Designing an antibody Fv against a SnoaL-like domain-containing protein from Gammaproteobacteria

Target sequence: MLNVLFDNYIEAVIEKSPSKLASLFCDDGILKLPFRTGRPIIEGNSNILEHYLASFGQAPLVFVSIEDVEIYDTADCDTFIIEYRLNGKTLPEKRGFYCLYINVFKVKNGKIKELHDYEDVLNRELILLNN

Starting Fv, with the heavy chain (HC) and light chain (LC) each numbered sequentially: VH: QVQLQQSGPELVKPGASVKISCKASGYSYINKYVSWVKQRPGEGPEWIGRIHLDEGDASSTGKFKDKATLTADKSSNTAYIHLSSLTSEDSAVYFCARDHPNKGLDYWGQGTTLTVSS VL: DIQMTQSPASLSASVGEAVTITCRLSENVNMKLAWYQQKQGKSPQLLVYRASYLEEGVPSRFSGSGSGTQFSLKINSLQPEDFGTYYCQHFKSYPYTFGGGTKLEIK

Here is the predicted structure of the unmutated complex.
């Protein structure tokens, strides 16, 4: 269950697909972005979809692969932590970059009930400025 | 489904070069790496390196860096391994396999037998 | 390179018996360990990934276990199609390395 959910999550991220990403959340799912300005908390599947539609629409970059995946179980059997490196290239120059992630997944019935997405925000902004 | 179809057997002379192909179909966006593995008769598999099918980024072990060159053709979704300066030590079955970030090598090609005759 | 010591190198067993194959590693691979079955003249096939998860279509008589630097593959109630060679492999870091193999033969 966990491996399939994570594979689907990463596939949706690499494809930059807001509808695939949102479909992985419960109807009352929660997305938290603690390292983003304002530390947004996005509640409900439709609001999560709207968030992903906005965030994927602007960056001139492609995602290529992930690596350095680490999966940590917790004392709560429905909560786990994943670290990974997301590799990409800028457009149009195709310069390589990567961002590091720590994601806390809280799962219910094979869907994401709550996701804490710790993105390397500073590095991402520097990549976009140096394009 | 993911399928990896390799080119047919090769019989070559020492000192020659050979290029083995691996055509991927059914590939998802998750990672797109193909690994190459060498297996001599009676021995275990040995990992050579990997290549990204879309971006062409490749790496190999130091043991194989002067022996094997990995390339890919995005339009045909095909990975290649070019083996140079062949000796009898290069006689083996060569496999390609999908390099999945959570499973390791989860789908394998059928293998290509390379025979370097003295 | 991560060294992998697989034992036994060969094993004879009868249909219906249970067998266990072990793999010891020179360092912790954080559960990034796979088991493969290879029939003579064929490519390896993934049986188990992340030490204990069965690949789709693999019979439940196969099970993987272990942690840290020591891992096992168990086959309960051997079937005729289970005879072949088994390899452990880590995928924590490059280069990937394989165990030396265990040849499982009918007794």

All structures and binding changes described here are computer predictions, not experimental observations.

1. HC Asn31 packs on target Ser65 and Ile66 and hydrogen-bonds to the Ile66 backbone, while LC Lys32 bonds to the target's Val69 backbone and forms a salt bridge with Glu70. What does HC N31Y + LC K32N do to the starting design? Result: The candidate is predicted to bind far worse, with no reliable placement on the target. Tyrosine may crowd the strand, or asparagine may fall short of lysine's partners.

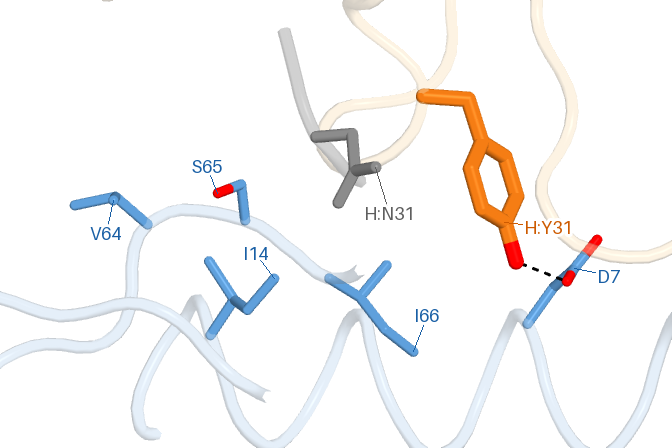
HC N31Y near target Val64, Ser65 and Ile66, with the old side chain gray, the new one orange and the target's residues blue. These views use one predicted model apiece and draw its polar contacts as dashes; the description keeps to bonds found in a majority of the models.

2. HC Tyr29, in CDR-H1, rests against Ile14 and Glu15 of the target's helix. How does HC Y29S fare? Result: The modelled interaction is about unchanged, and the starting design remains the current lead. Serine touches the same residues, although HC Asn31 loses contact with target Ser65. The aromatic ring appears to add little here.

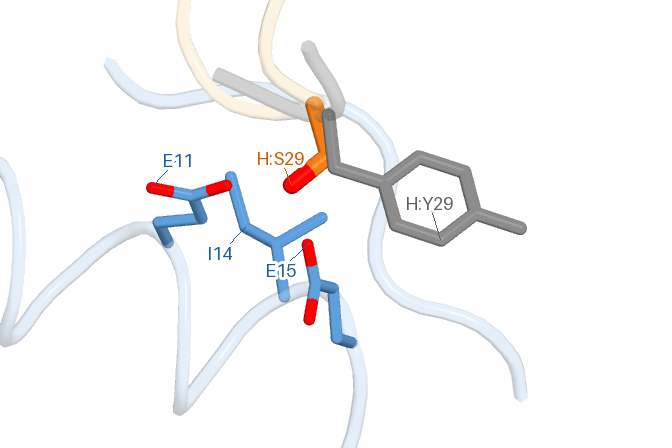
HC Y29S beside target Glu11, Ile14 and Glu15.

3. LC Met31 has no lasting contact with the target, and LC Tyr53 only grazes target Asn3. What follows from LC M31D + LC Y53L? Result: The modelled interaction gets far weaker, and no convincing complex emerges. The old contacts do not explain this. Aspartate might disturb CDR-L1 or bring unwelcome charge toward an acidic surface.

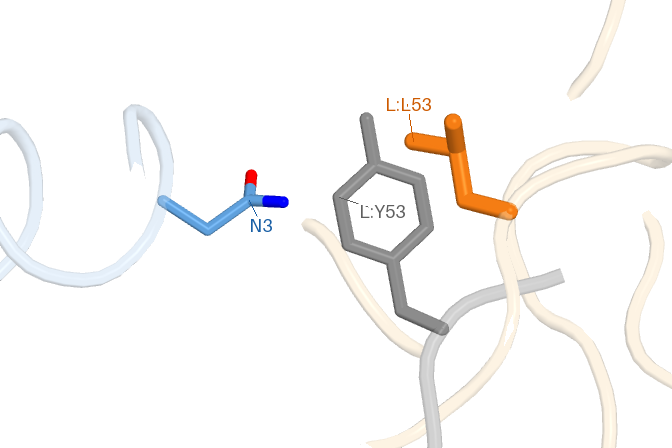
LC Y53L beside target Asn3.

4. HC Asn31 lies against target Ser65 and Ile66, and HC Arg50 just brushes target Glu67. What is the effect of HC N31S + HC R50N? Result: Predicted binding is far worse, with the Fv's position left uncertain. Serine has less reach, and losing arginine removes a positive charge near a glutamate. Either could matter, as could a change in loop support.

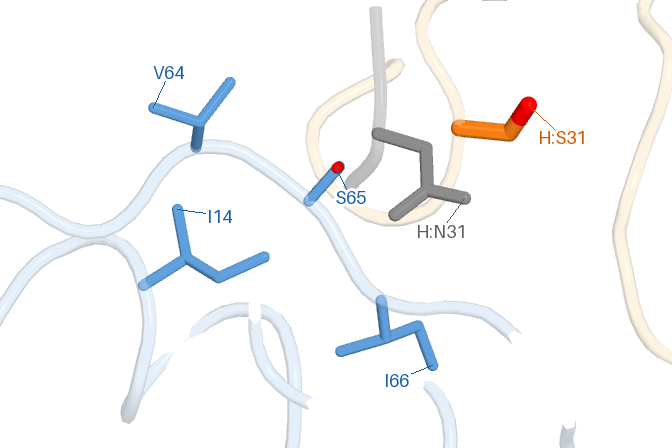
HC N31S near target Ile14, Val64, Ser65 and Ile66.

5. HC Tyr33 packs on target Ser65, and LC Arg50 leans on target Ile71. How does HC Y33Q + LC R50K compare with the current lead? Result: This pair is predicted to bind far worse and finds no dependable pose. Lysine preserves the charge, but both swaps replace a broad, flat group with a slimmer, flexible one, which may pack less well on the target's strands.

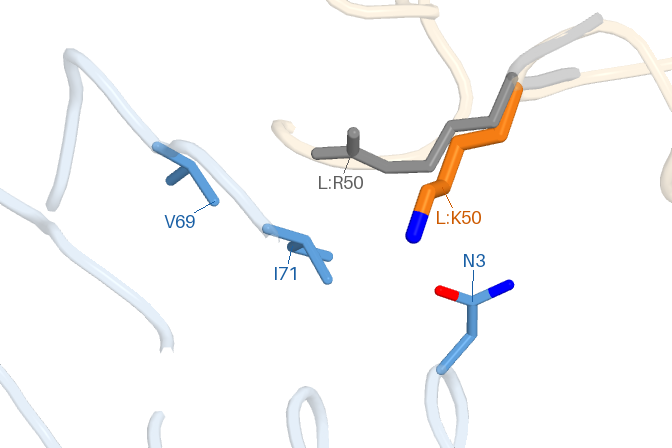
LC R50K, laid onto the earlier design's pose, near target Asn3, Val69 and Ile71.

6. HC Pro101, in CDR-H3, touches target Ile66, while LC Tyr53 makes only glancing contact with target Asn3. What happens with HC P101L + LC Y53L? Result: Predicted binding stays about level, so neither swap is kept. HC Leu101 reaches target Val69 as well as Ile66, and LC Leu53 makes no steady contact. HC Tyr33 gains a bond to the target's Ile66 backbone and LC Lys92 a salt bridge with Glu70, but HC Asn31 and His52 lose their bonds to the target backbone. Gains and losses may cancel. Since Y53L is tolerated here, M31D becomes the likelier cause in candidate 3.

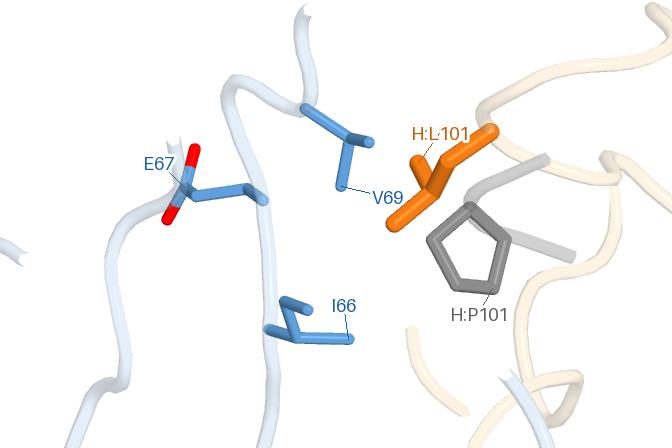
HC P101L beside target Ile66, Glu67 and Val69.

7. HC Pro101 contacts only target Ile66, and LC Lys32 engages the target's Val69 backbone and Glu70. What does HC P101Y + LC K32H bring? Result: The modelled interaction gets stronger, and this becomes the current lead. HC Tyr101 packs on target Phe6, Asp7, Ile66 and Val69 and hydrogen-bonds to Asp7. Its ring seems to suit this largely hydrophobic patch between helix and strand, with the hydroxyl serving the polar edge. LC His32 keeps the Val69 bond and hydrogen-bonds to Glu70, which gains a salt bridge from LC Lys92. HC Asn31 loses its Ser65 contact and Ile66 bond, so these appear dispensable. The credit belongs to the pair.

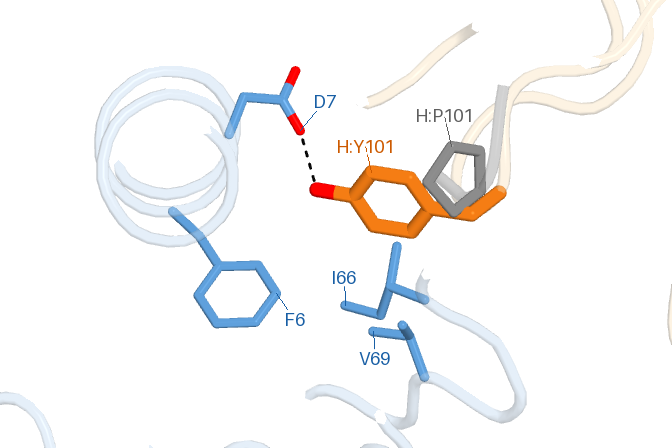
HC P101Y among target Phe6, Asp7, Ile66 and Val69.

8. In the current lead, HC His100 hydrogen-bonds to target Asp7, and the framework residue LC Tyr49 to target Asn3. Where does HC H100I + LC Y49F leave the design? Result: It is predicted to bind far worse, with no trustworthy binding arrangement. Neither new side chain can make those bonds to the helix. Placing isoleucine by a charged aspartate may be especially costly, though the swaps are not separated.

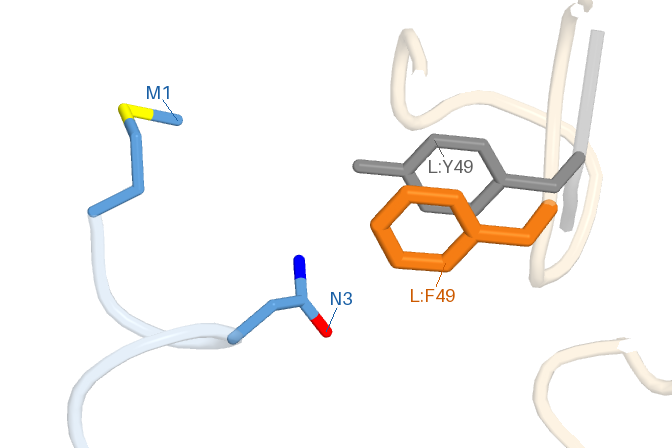
LC Y49F near target Met1 and Asn3.

9. HC Tyr101 spans target Phe6, Asp7, Ile66 and Val69, while LC Asn30 packs against and hydrogen-bonds to target Glu70. What comes of HC Y101N + LC N30M? Result: The modelled interaction gets far weaker, and the Fv has no well-defined position. Asparagine probably covers too little of the hydrophobic patch, and methionine cannot donate a side-chain hydrogen bond to Glu70. Both losses may contribute.

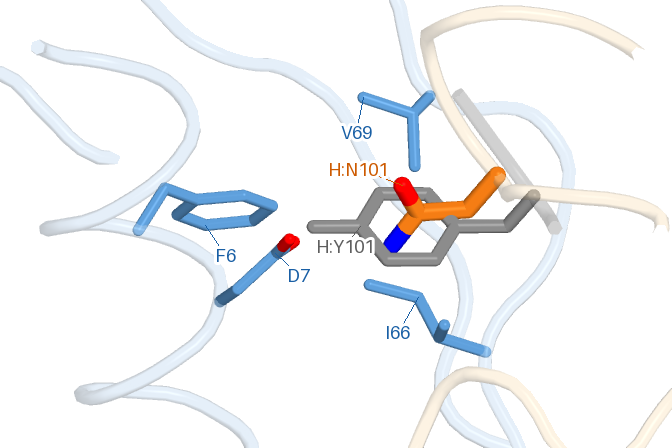
HC Y101N among target Phe6, Asp7, Ile66 and Val69.

10. HC Tyr29 now packs only on target Glu15, and HC Asn102 hydrogen-bonds to target Asn3. How does HC Y29S + HC N102L perform? Result: The candidate is predicted to bind better and takes over as the current lead. HC Ser29 adds a hydrogen bond to Glu15, while HC Leu102 trades its bond to Asn3 for packing. The neutral Y29S in candidate 2 hints that leucine matters, but serine made no such bond in that background, so either swap may help.

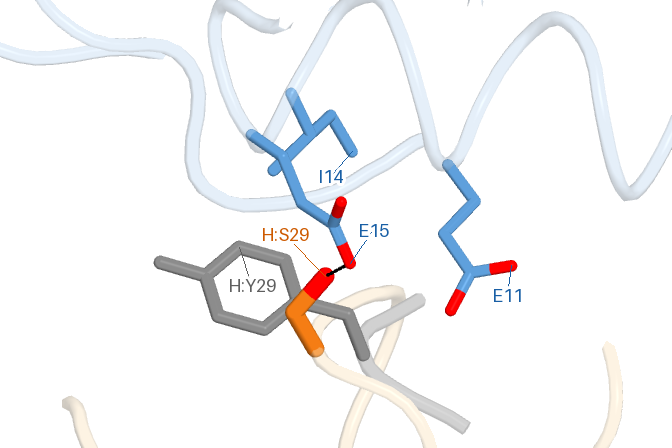
HC Y29S next to target Glu11, Ile14 and Glu15.

11. LC Tyr49 hydrogen-bonds to target Asn3. What does LC Y49W change? Result: Predicted binding holds roughly steady, and the swap is not carried forward. Tryptophan packs on Asn3 without the bond, and HC Leu102 picks up contact with target Ile71. The bond seems replaceable, which casts more suspicion on H100I in candidate 8.

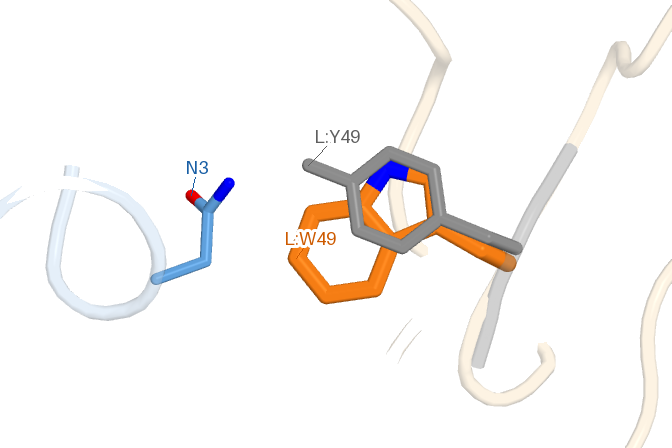
LC Y49W beside target Asn3.

12. HC Ile30 packs on Ile10, Glu11 and Ile14 along the target's helix. What is the outcome of HC I30S? Result: With this swap alone, the modelled interaction gets stronger, making it the current lead. Serine gives up Ile14, keeps Ile10 and Glu11, and adds a hydrogen bond to target Asp7. A small hydroxyl group probably suits this partly acidic face better than a branched hydrocarbon.

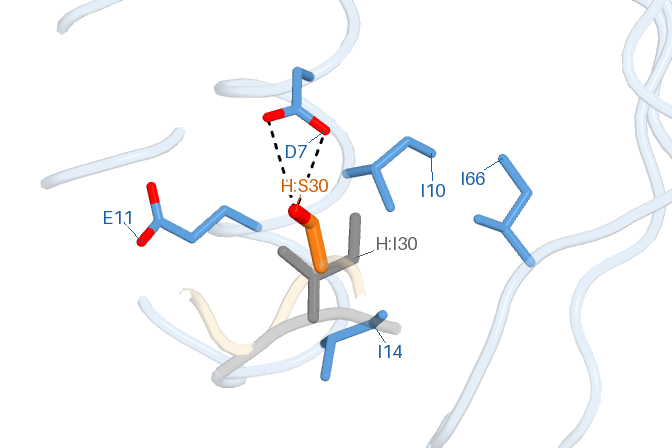
HC I30S near target Asp7, Ile10, Glu11, Ile14 and Ile66.

13. HC Tyr101 packs on target Phe6, Ile66 and Val69 and bonds to Asp7. How does the design respond to HC Y101L? Result: It is predicted to bind far worse, and no credible pose is found. This lone swap shows that hydrophobicity is not enough here. Leucine was tolerated in candidate 6, but there it replaced proline in a different background. The current lead apparently depends on tyrosine's ring, its hydroxyl or both.

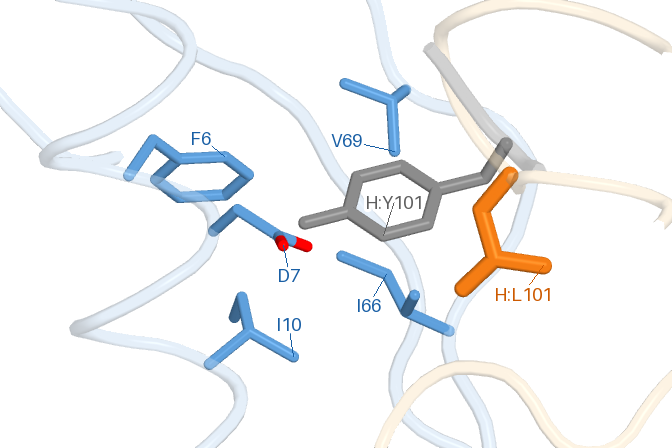
HC Y101L, laid onto the earlier design's pose, among target Phe6, Asp7, Ile10, Ile66 and Val69.

14. HC Ser29 hydrogen-bonds to target Glu15, while HC Glu55 packs on target Val64 and forms a salt bridge with Lys89. What does HC S29R + HC E55D do? Result: The modelled interaction gets weaker, and the current lead stands. HC Arg29 touches Glu15 without a salt bridge. HC Asp55, apparently too short, loses Val64 and merely packs on Lys89. HC Ser28 and Ser30 gain bonds to target Glu11, but Ser30 loses its bond to Asp7. Either swap could be responsible.

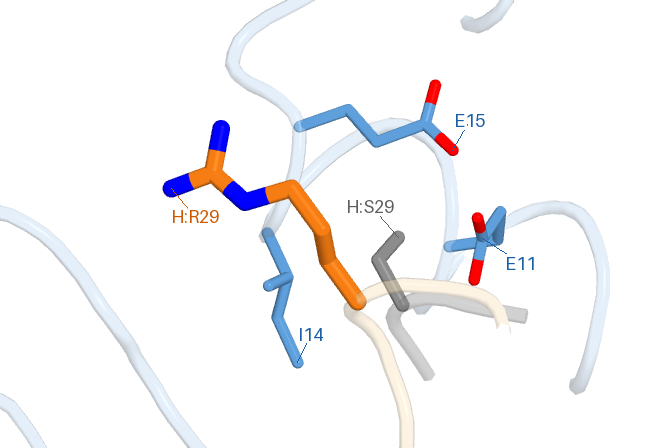
HC S29R beside target Glu11, Ile14 and Glu15.

The best design overall is candidate 12, carrying HC Y29S + HC I30S + HC P101Y + HC N102L + LC K32H. It is predicted to bind far better than the start, with moderate confidence in the modelled interface.

Final sequence: VH: QVQLQQSGPELVKPGASVKISCKASGYSSSNKYVSWVKQRPGEGPEWIGRIHLDEGDASSTGKFKDKATLTADKSSNTAYIHLSSLTSEDSAVYFCARDHYLKGLDYWGQGTTLTVSS VL: DIQMTQSPASLSASVGEAVTITCRLSENVNMHLAWYQQKQGKSPQLLVYRASYLEEGVPSRFSGSGSGTQFSLKINSLQPEDFGTYYCQHFKSYPYTFGGGTKLEIK

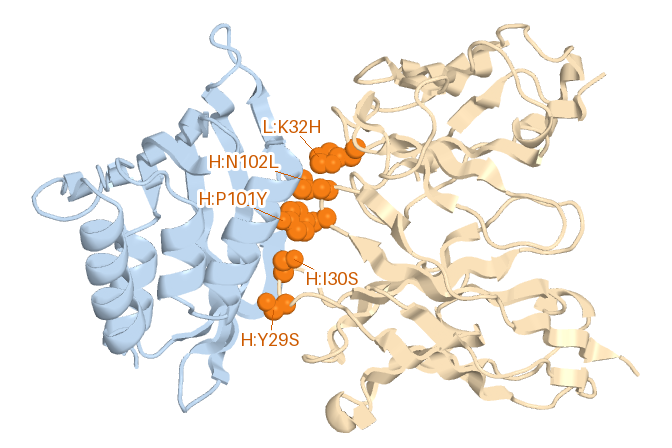
The whole final complex, with the target pale blue, the binder pale orange and side chains that differ from the start as orange spheres.

For this target, the predictions most clearly favor tyrosine at HC 101, covering target Phe6, Ile66 and Val69 while bonding to Asp7, and serine at HC 30, also bonding to Asp7. Support is less direct for the other helix contacts: HC His100 at Asp7, HC Ser29 at Glu15 and HC Leu102 at Asn3.

Along the target's strands, the favored design meets Glu70 with hydrogen-bond donors and positive charge from LC Asn30, His32 and Lys92. It keeps the broad side chains of HC Tyr33 on Ser65 and LC Arg50 on Ile71, the bond from HC His52 to the Val64 backbone, and the reach of HC Glu55 to Lys89.

The predictions argue against trading HC Tyr101 for a smaller side chain. More tentatively, since the evidence comes from paired swaps, they discourage nonpolar replacements for the donors facing target Asp7 and Glu70, a shorter acid at HC 55 and aspartate at LC 31.